User: The target is a STAS domain-containing protein from Desulfobacterales.

Target sequence: MDTEIVKNEKDGFALLSIIGSFSIYEATRLRDEFIRCFDAHKGLILDLGEVSECDTAGVQLLCSARRTAQNEGKGFAIEKPSKSVINAVTSIGLDSGEVLEIQRLSREALFATPPEG

Starting nanobody, numbered sequentially along the chain: EVQLVESGGGVVQPGGSLRLSCAASGSTFNIRAMAWYRQAPGKQRELVALILSGGSTNSADSVKGRFTISRVNAKDTVYLQMNSLRPEDTALYYCYMLRRVGGKLIKYWGQGTLVTVSS

Folding the sequences together gives this model.
Amino acid sequence: MDTEIVKNEKDGFALLSIIGSFSIYEATRLRDEFIRCFDAHKGLILDLGEVSECDTAGVQLLCSARRTAQNEGKGFAIEKPSKSVINAVTSIGLDSGEVLEIQRLSREALFATPPEG
Amino acid sequence: EVQLVESGGGVVQPGGSLRLSCAASGSTFNIRAMAWYRQAPGKQRELVALILSGGSTNSADSVKGRFTISRVNAKDTVYLQMNSLRPEDTALYYCYMLRRVGGKLIKYWGQGTLVTVSS
């Protein structure tokens, strides 16, 4: 499975558009990229609208990114989560505060992004 | 095989406008993203604007409000409308396309079209 990351900047945040797989197979690469973005910017925005596959490792990666942002006093946001992301986030254990927070952010992003045109 | 052909580059005065076009030939189903990148002399290549298959767009902060990426629904053509051009926009502009084929992402690059902004 392949993943492409398109990097941009938005108002001092790193904006990463993740296309393809957001999963165990790419976890190390994605984690390393998130760390670089946090080091260089005041926060990280993930556009997940073209994520075609998301598994438990992908959800844990989101939890880890949010935790890193909190620990470093930086911002973290999710935009346009795809159906694959929503499905993965909602089907994983509900007792974890970290997972619940990612579910909340994903829900907010889904409702805050109106259709274009 | 897919090939990308850019056009629309040229020489323009500061404050002027240009419209870049990128036409894809060959098989163009399952396009995930199209984009414009640029590379100025002595600098690294940078994203200018991105359009995703779902229609969402984003642009580099340096061109925000001045450049607009768009895609024609009936064609596999992407445009970059460049307004209020500045000398620092001088660069070789590359078209980029990302397709999904058989579970793999395949990247395509154009040859580039030169934009020169000078008085």

Expert: All structures and effects on binding here are computed, not measured.

User: What happens with valine in place of Leu50 and asparagine in place of Lys104?

Expert: The pair ranks far worse, with no reliable binding pose. Leu50 in CDR2 rests against the target's Val6, while Lys104 in CDR3 only grazes its Asp2. The shorter valine may leave a hydrophobic gap, though this round cannot separate the edits.

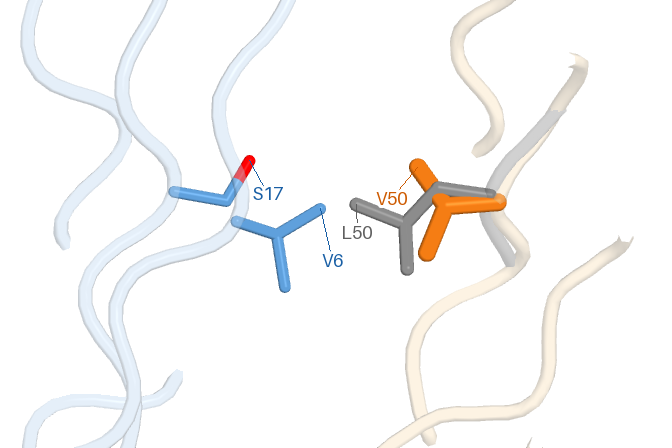
Valine in place of Leu50, overlaid on the earlier pose near Val6 and Ser17, with the old side chain gray, the new orange and target residues blue. Only one of the repeated predictions is pictured each time, with dashes for its possible hydrogen bonds; the text counts only contacts that most of the models share.

User: And isoleucine in place of Leu98, in CDR3?

Expert: It ranks better and becomes the running best. Leucine touches the target's Glu4 and Ile19. Isoleucine keeps the Glu4 contact, and the binder's Lys107 now packs against that glutamate too. Branching nearer the backbone may help these neighbours fit together.

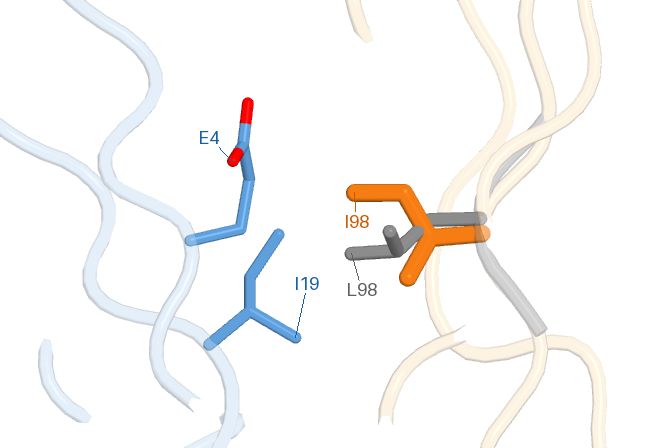
Isoleucine in place of Leu98, with the target's Glu4 and Ile19.

User: What about glutamine in place of Asn58, in CDR2?

Expert: This is predicted to boost binding and is carried forward. Both residues lie against the target's Leu15, but the longer glutamine also hydrogen-bonds to its Asn8 and Ser17. That seems to outweigh losing contacts from the binder's Leu52 to Ile19 and Gly54 to Glu50.

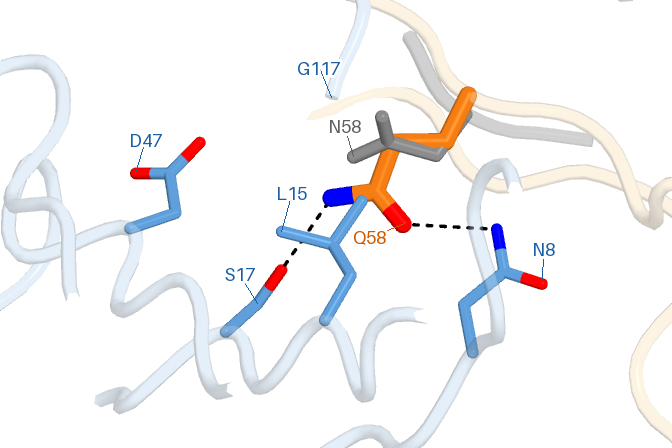
Glutamine in place of Asn58, with the target's Asn8, Leu15 and Ser17.

User: How does isoleucine in place of Ala33, in CDR1, fare?

Expert: It comes out behind in the prediction. Alanine only brushes the target's Ile19, whereas isoleucine packs against Ile19 and Val6, and contacts form elsewhere too. These gains don't explain the setback, though the extra bulk may crowd the site.

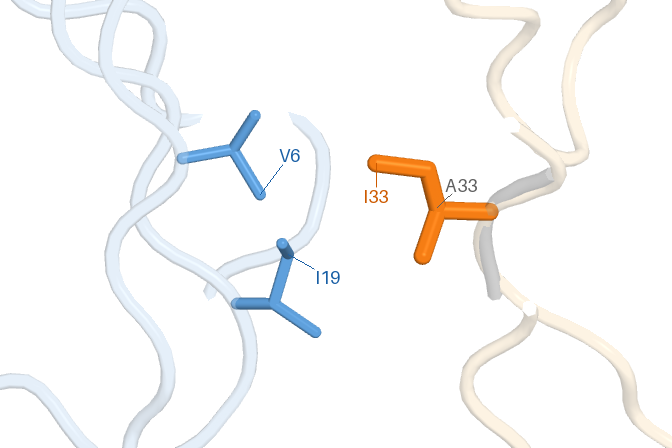
Isoleucine in place of Ala33, with the target's Val6 and Ile19.

User: Arginine in place of Ser59, in CDR2?

Expert: It is predicted to be tolerated, without displacing the running best. Either residue bonds to the target's Asn8 through its backbone, so the side chain probably matters little.

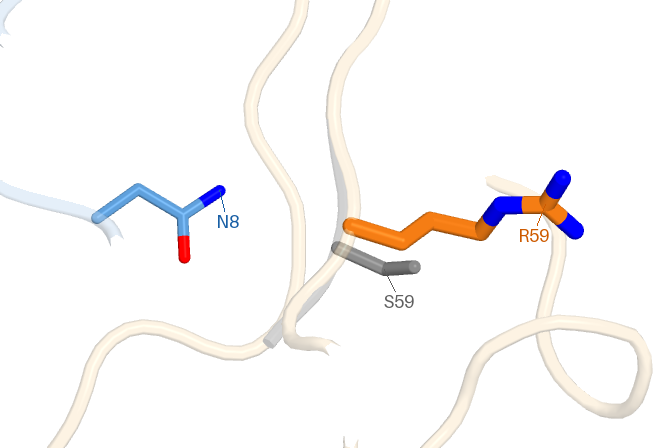
Arginine in place of Ser59, with the target's Asn8.

User: What of glutamate in place of Gln58, with glutamate in place of Lys104?

Expert: Together they are predicted to be very damaging, leaving no credible pose. Unlike Gln58, glutamate cannot donate side-chain hydrogen bonds to the target's Asn8 or Ser17, and position 104 lies near its acidic Asp2. Either edit could be responsible.

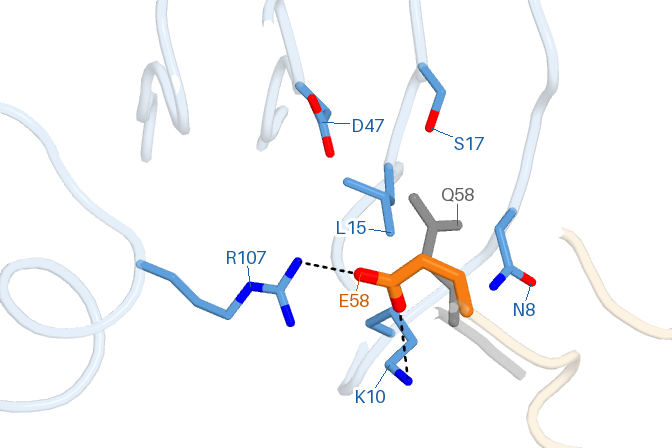
Glutamate in place of Gln58, with the target's Asn8, Leu15, Ser17 and Asp47.

User: And lysine in place of Leu105, in CDR3?

Expert: That ranks far worse, and no dependable pose emerges. Leu105 nestles against the target's Asp2, Thr3, Glu4 and Ile19, with a backbone hydrogen bond to Asp2. Despite the acids nearby, this spot appears to need a hydrophobic side chain.

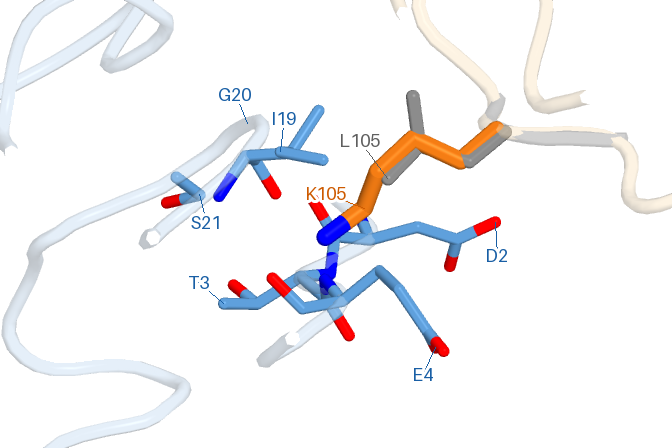
Lysine in place of Leu105, overlaid on the earlier pose by the target's Asp2, Thr3, Glu4 and Ile19.

User: What about isoleucine in place of Leu105?

Expert: It ranks about level, so leucine stays. Isoleucine gives up the backbone bond and the Glu4 contact but still covers the target's Asp2, Thr3 and Ile19, while the binder's Ile98 reaches Ile19. Hydrophobic character seems more important than exact shape.

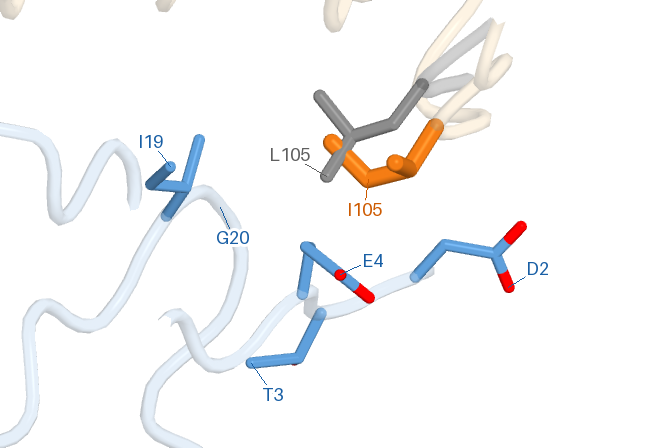
Isoleucine in place of Leu105, with the target's Asp2, Thr3, Glu4 and Ile19.

User: Isoleucine in place of Gly103, also in CDR3?

Expert: The prediction hardly moves, and glycine remains. Glycine skims the target's Met1 and Asp2. Isoleucine forms a backbone-to-backbone hydrogen bond with Asp2, which evidently brings no net benefit.

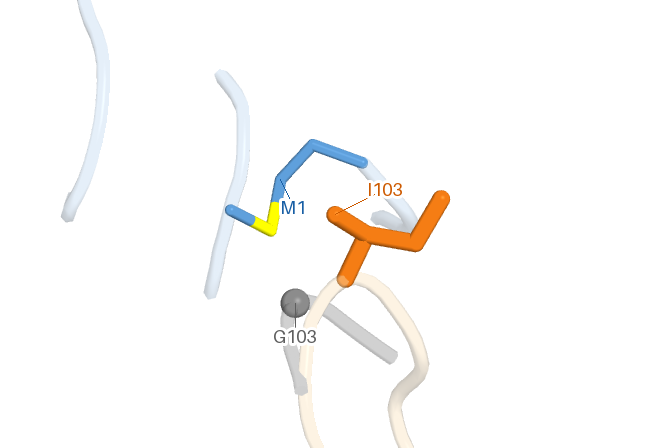
Isoleucine in place of Gly103, with the target's Met1.

User: How about histidine in place of Ser53, with asparagine in place of Lys104?

Expert: The pair is predicted to be tolerated but is not kept. Ser53 in CDR2 bonds to the target's Glu50 through both side chain and backbone. Histidine keeps only the backbone bond, perhaps offset by new bonds from the binder's Gly54 to Glu50 and Gly103 to Asp2. Asn104, like lysine, scarcely meets Asp2, which points to Val50 as the likelier problem in the first round.

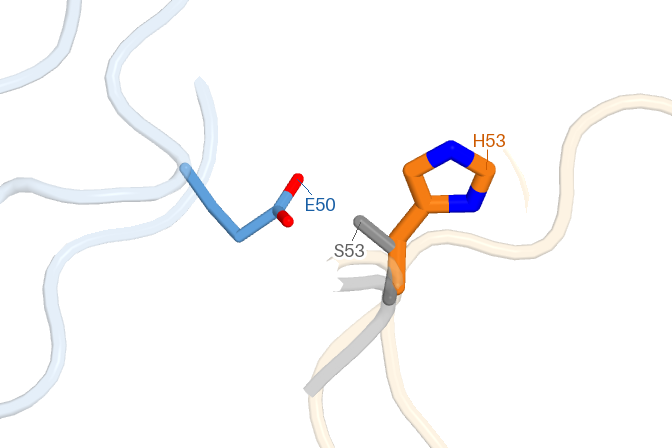
Histidine in place of Ser53, with the target's Glu50.

User: And isoleucine in place of Ser53, with alanine in place of Ser59?

Expert: This combination ranks worse. Ala59 preserves the backbone bond to the target's Asn8, but Ile53 loses both bonds to its Glu50. That makes position 53 the likelier cause, though neither edit appears alone.

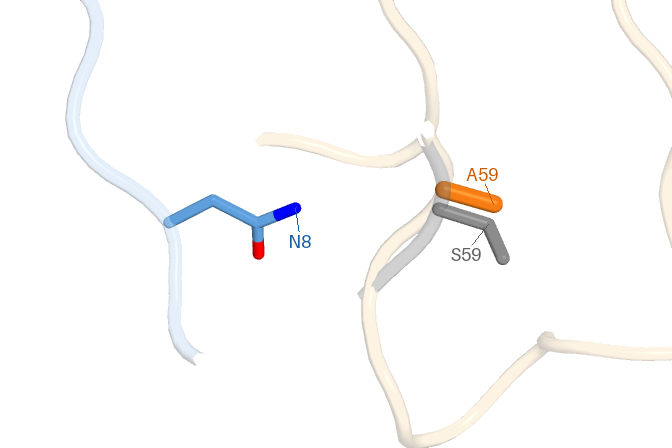
Alanine in place of Ser59, with the target's Asn8.

User: Phenylalanine in place of Ser53, with leucine in place of Gln58?

Expert: They come out far behind in the prediction, without a trustworthy pose. Neither nonpolar side chain can replace the hydrogen bonds from Ser53 to the target's Glu50, or from Gln58 to its Asn8 and Ser17. Their separate costs are unknown.

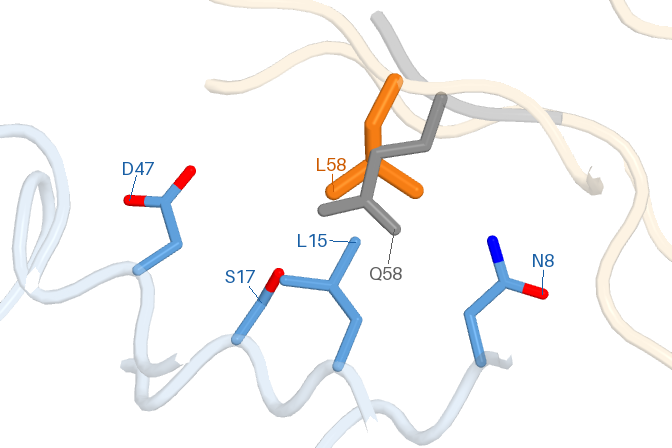
Leucine in place of Gln58, with the target's Asn8, Leu15 and Ser17.

User: What about isoleucine in place of Gly103, with histidine in place of Lys107?

Expert: The two are predicted to diminish binding. Ile103 again bonds to the backbone of the target's Asp2, and it is neutral alone, which implicates His107 in CDR3. Histidine, shorter and mostly uncharged, touches the target's Glu4 but loses lysine's salt bridge to it.

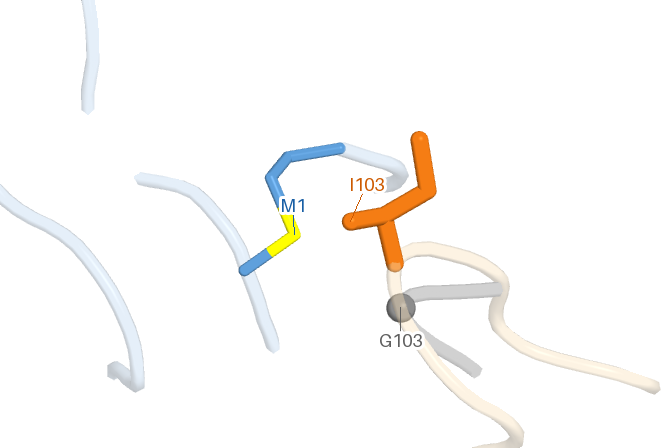
Isoleucine in place of Gly103, with the target's Met1.

User: And aspartate in place of Gly54, with arginine in place of Gly103?

Expert: This pair is predicted to be advantageous and becomes the running best. Both glycines make only glancing contact. Asp54 in CDR2 forms a salt bridge with the target's Lys80. Arg103 forms one with its Glu53, packs against Met1 and bonds to the Asp2 backbone. Elsewhere, the binder's Arg32 packs against Glu50 as Leu52 leaves it, and its Asp61 loses both a hydrogen bond and a like-charge contact with Asp11. Complementary charges plausibly explain the gain, but neither edit can take sole credit.

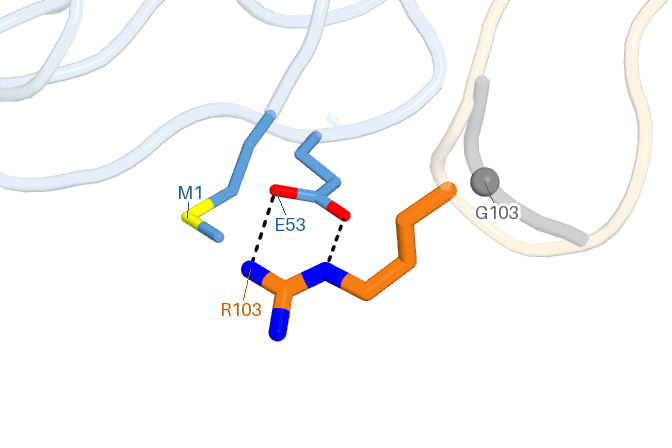
Arginine in place of Gly103, with the target's Met1 and Glu53.

User: Histidine in place of Arg100, in CDR3?

Expert: It ranks worse. Arginine lies against the target's Ser52, whereas the shorter histidine hardly reaches Ser52 or Gly20. The binder's Asp54 also ends up near the target's Glu50, so lost packing and repulsion may both contribute.

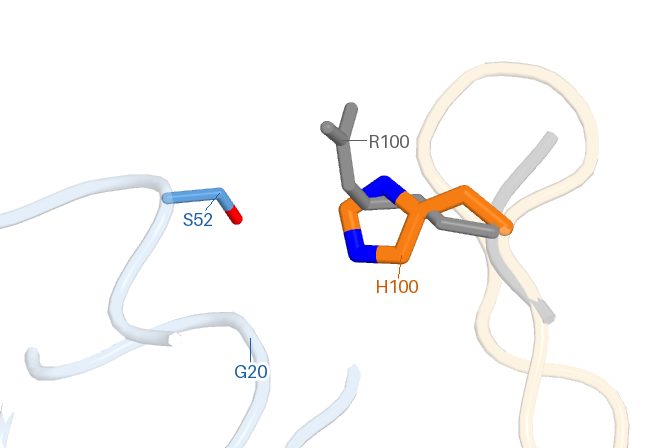
Histidine in place of Arg100, with the target's Gly20 and Ser52.

User: What of lysine in place of Arg32, with glutamate in place of Lys104?

Expert: They rank far worse. Lys32 in CDR1 retains the contact with the target's Ile19 and the salt bridge to Glu50, but no longer packs against Glu50, which the binder's Asp54 again approaches. Glu104 only grazes the target's Asp2. These shifts hardly explain so large a drop. Both designs containing Glu104 fare very badly, suggesting charge repulsion, but it never appears alone.

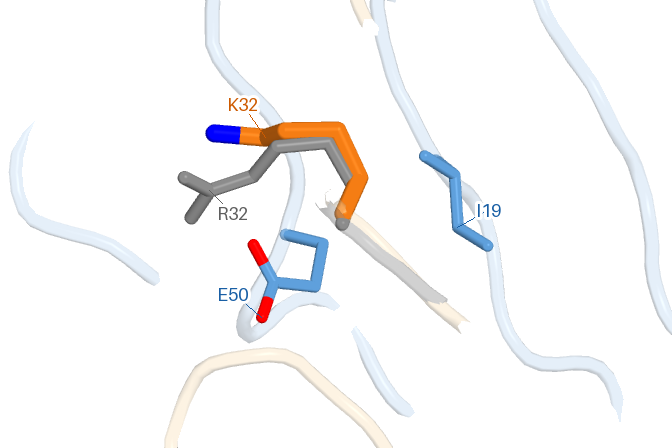
Lysine in place of Arg32, with the target's Ile19 and Glu50.

User: Which design is best overall?

Expert: The one carrying Asp54, Gln58, Ile98 and Arg103. It ranks far better than the start, and its interface is predicted with confidence.

Its sequence: EVQLVESGGGVVQPGGSLRLSCAASGSTFNIRAMAWYRQAPGKQRELVALILSDGSTQSADSVKGRFTISRVNAKDTVYLQMNSLRPEDTALYYCYMIRRVGRKLIKYWGQGTLVTVSS

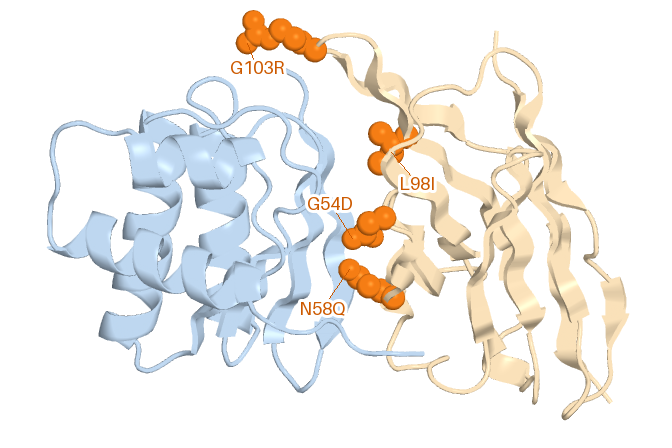
The final complex, with the target pale blue, the binder pale orange and side chains that differ from the start as orange spheres.

User: What does this target want from a binder?

Expert: The predictions favor a hydrophobic centre ringed by matched polar groups. The binder's Leu47 and Leu50 cover the target's Val6, while Ile98 and leucine or isoleucine at 105 cover its Ile19 and the stretch from Asp2 to Glu4.

Around these, the predictions favor long, positive side chains: Arg32 facing the target's Glu50, Arg103 facing Glu53, Lys107 facing Glu4, and Arg100 against Ser52. The binder's Asp54 has a positive partner in Lys80. Glutamine at 58 suits the target's Asn8 and Ser17, and a polar residue at 53 suits its Glu50. Position 59 works through its backbone and looks permissive.

The predictions disfavor lysine at 105, isoleucine at 33, and histidine at 100 or 107. On the less certain evidence of paired edits, they also disfavor valine at 50, lysine at 32, nonpolar residues at 53 or 58, and glutamate at 58 or 104.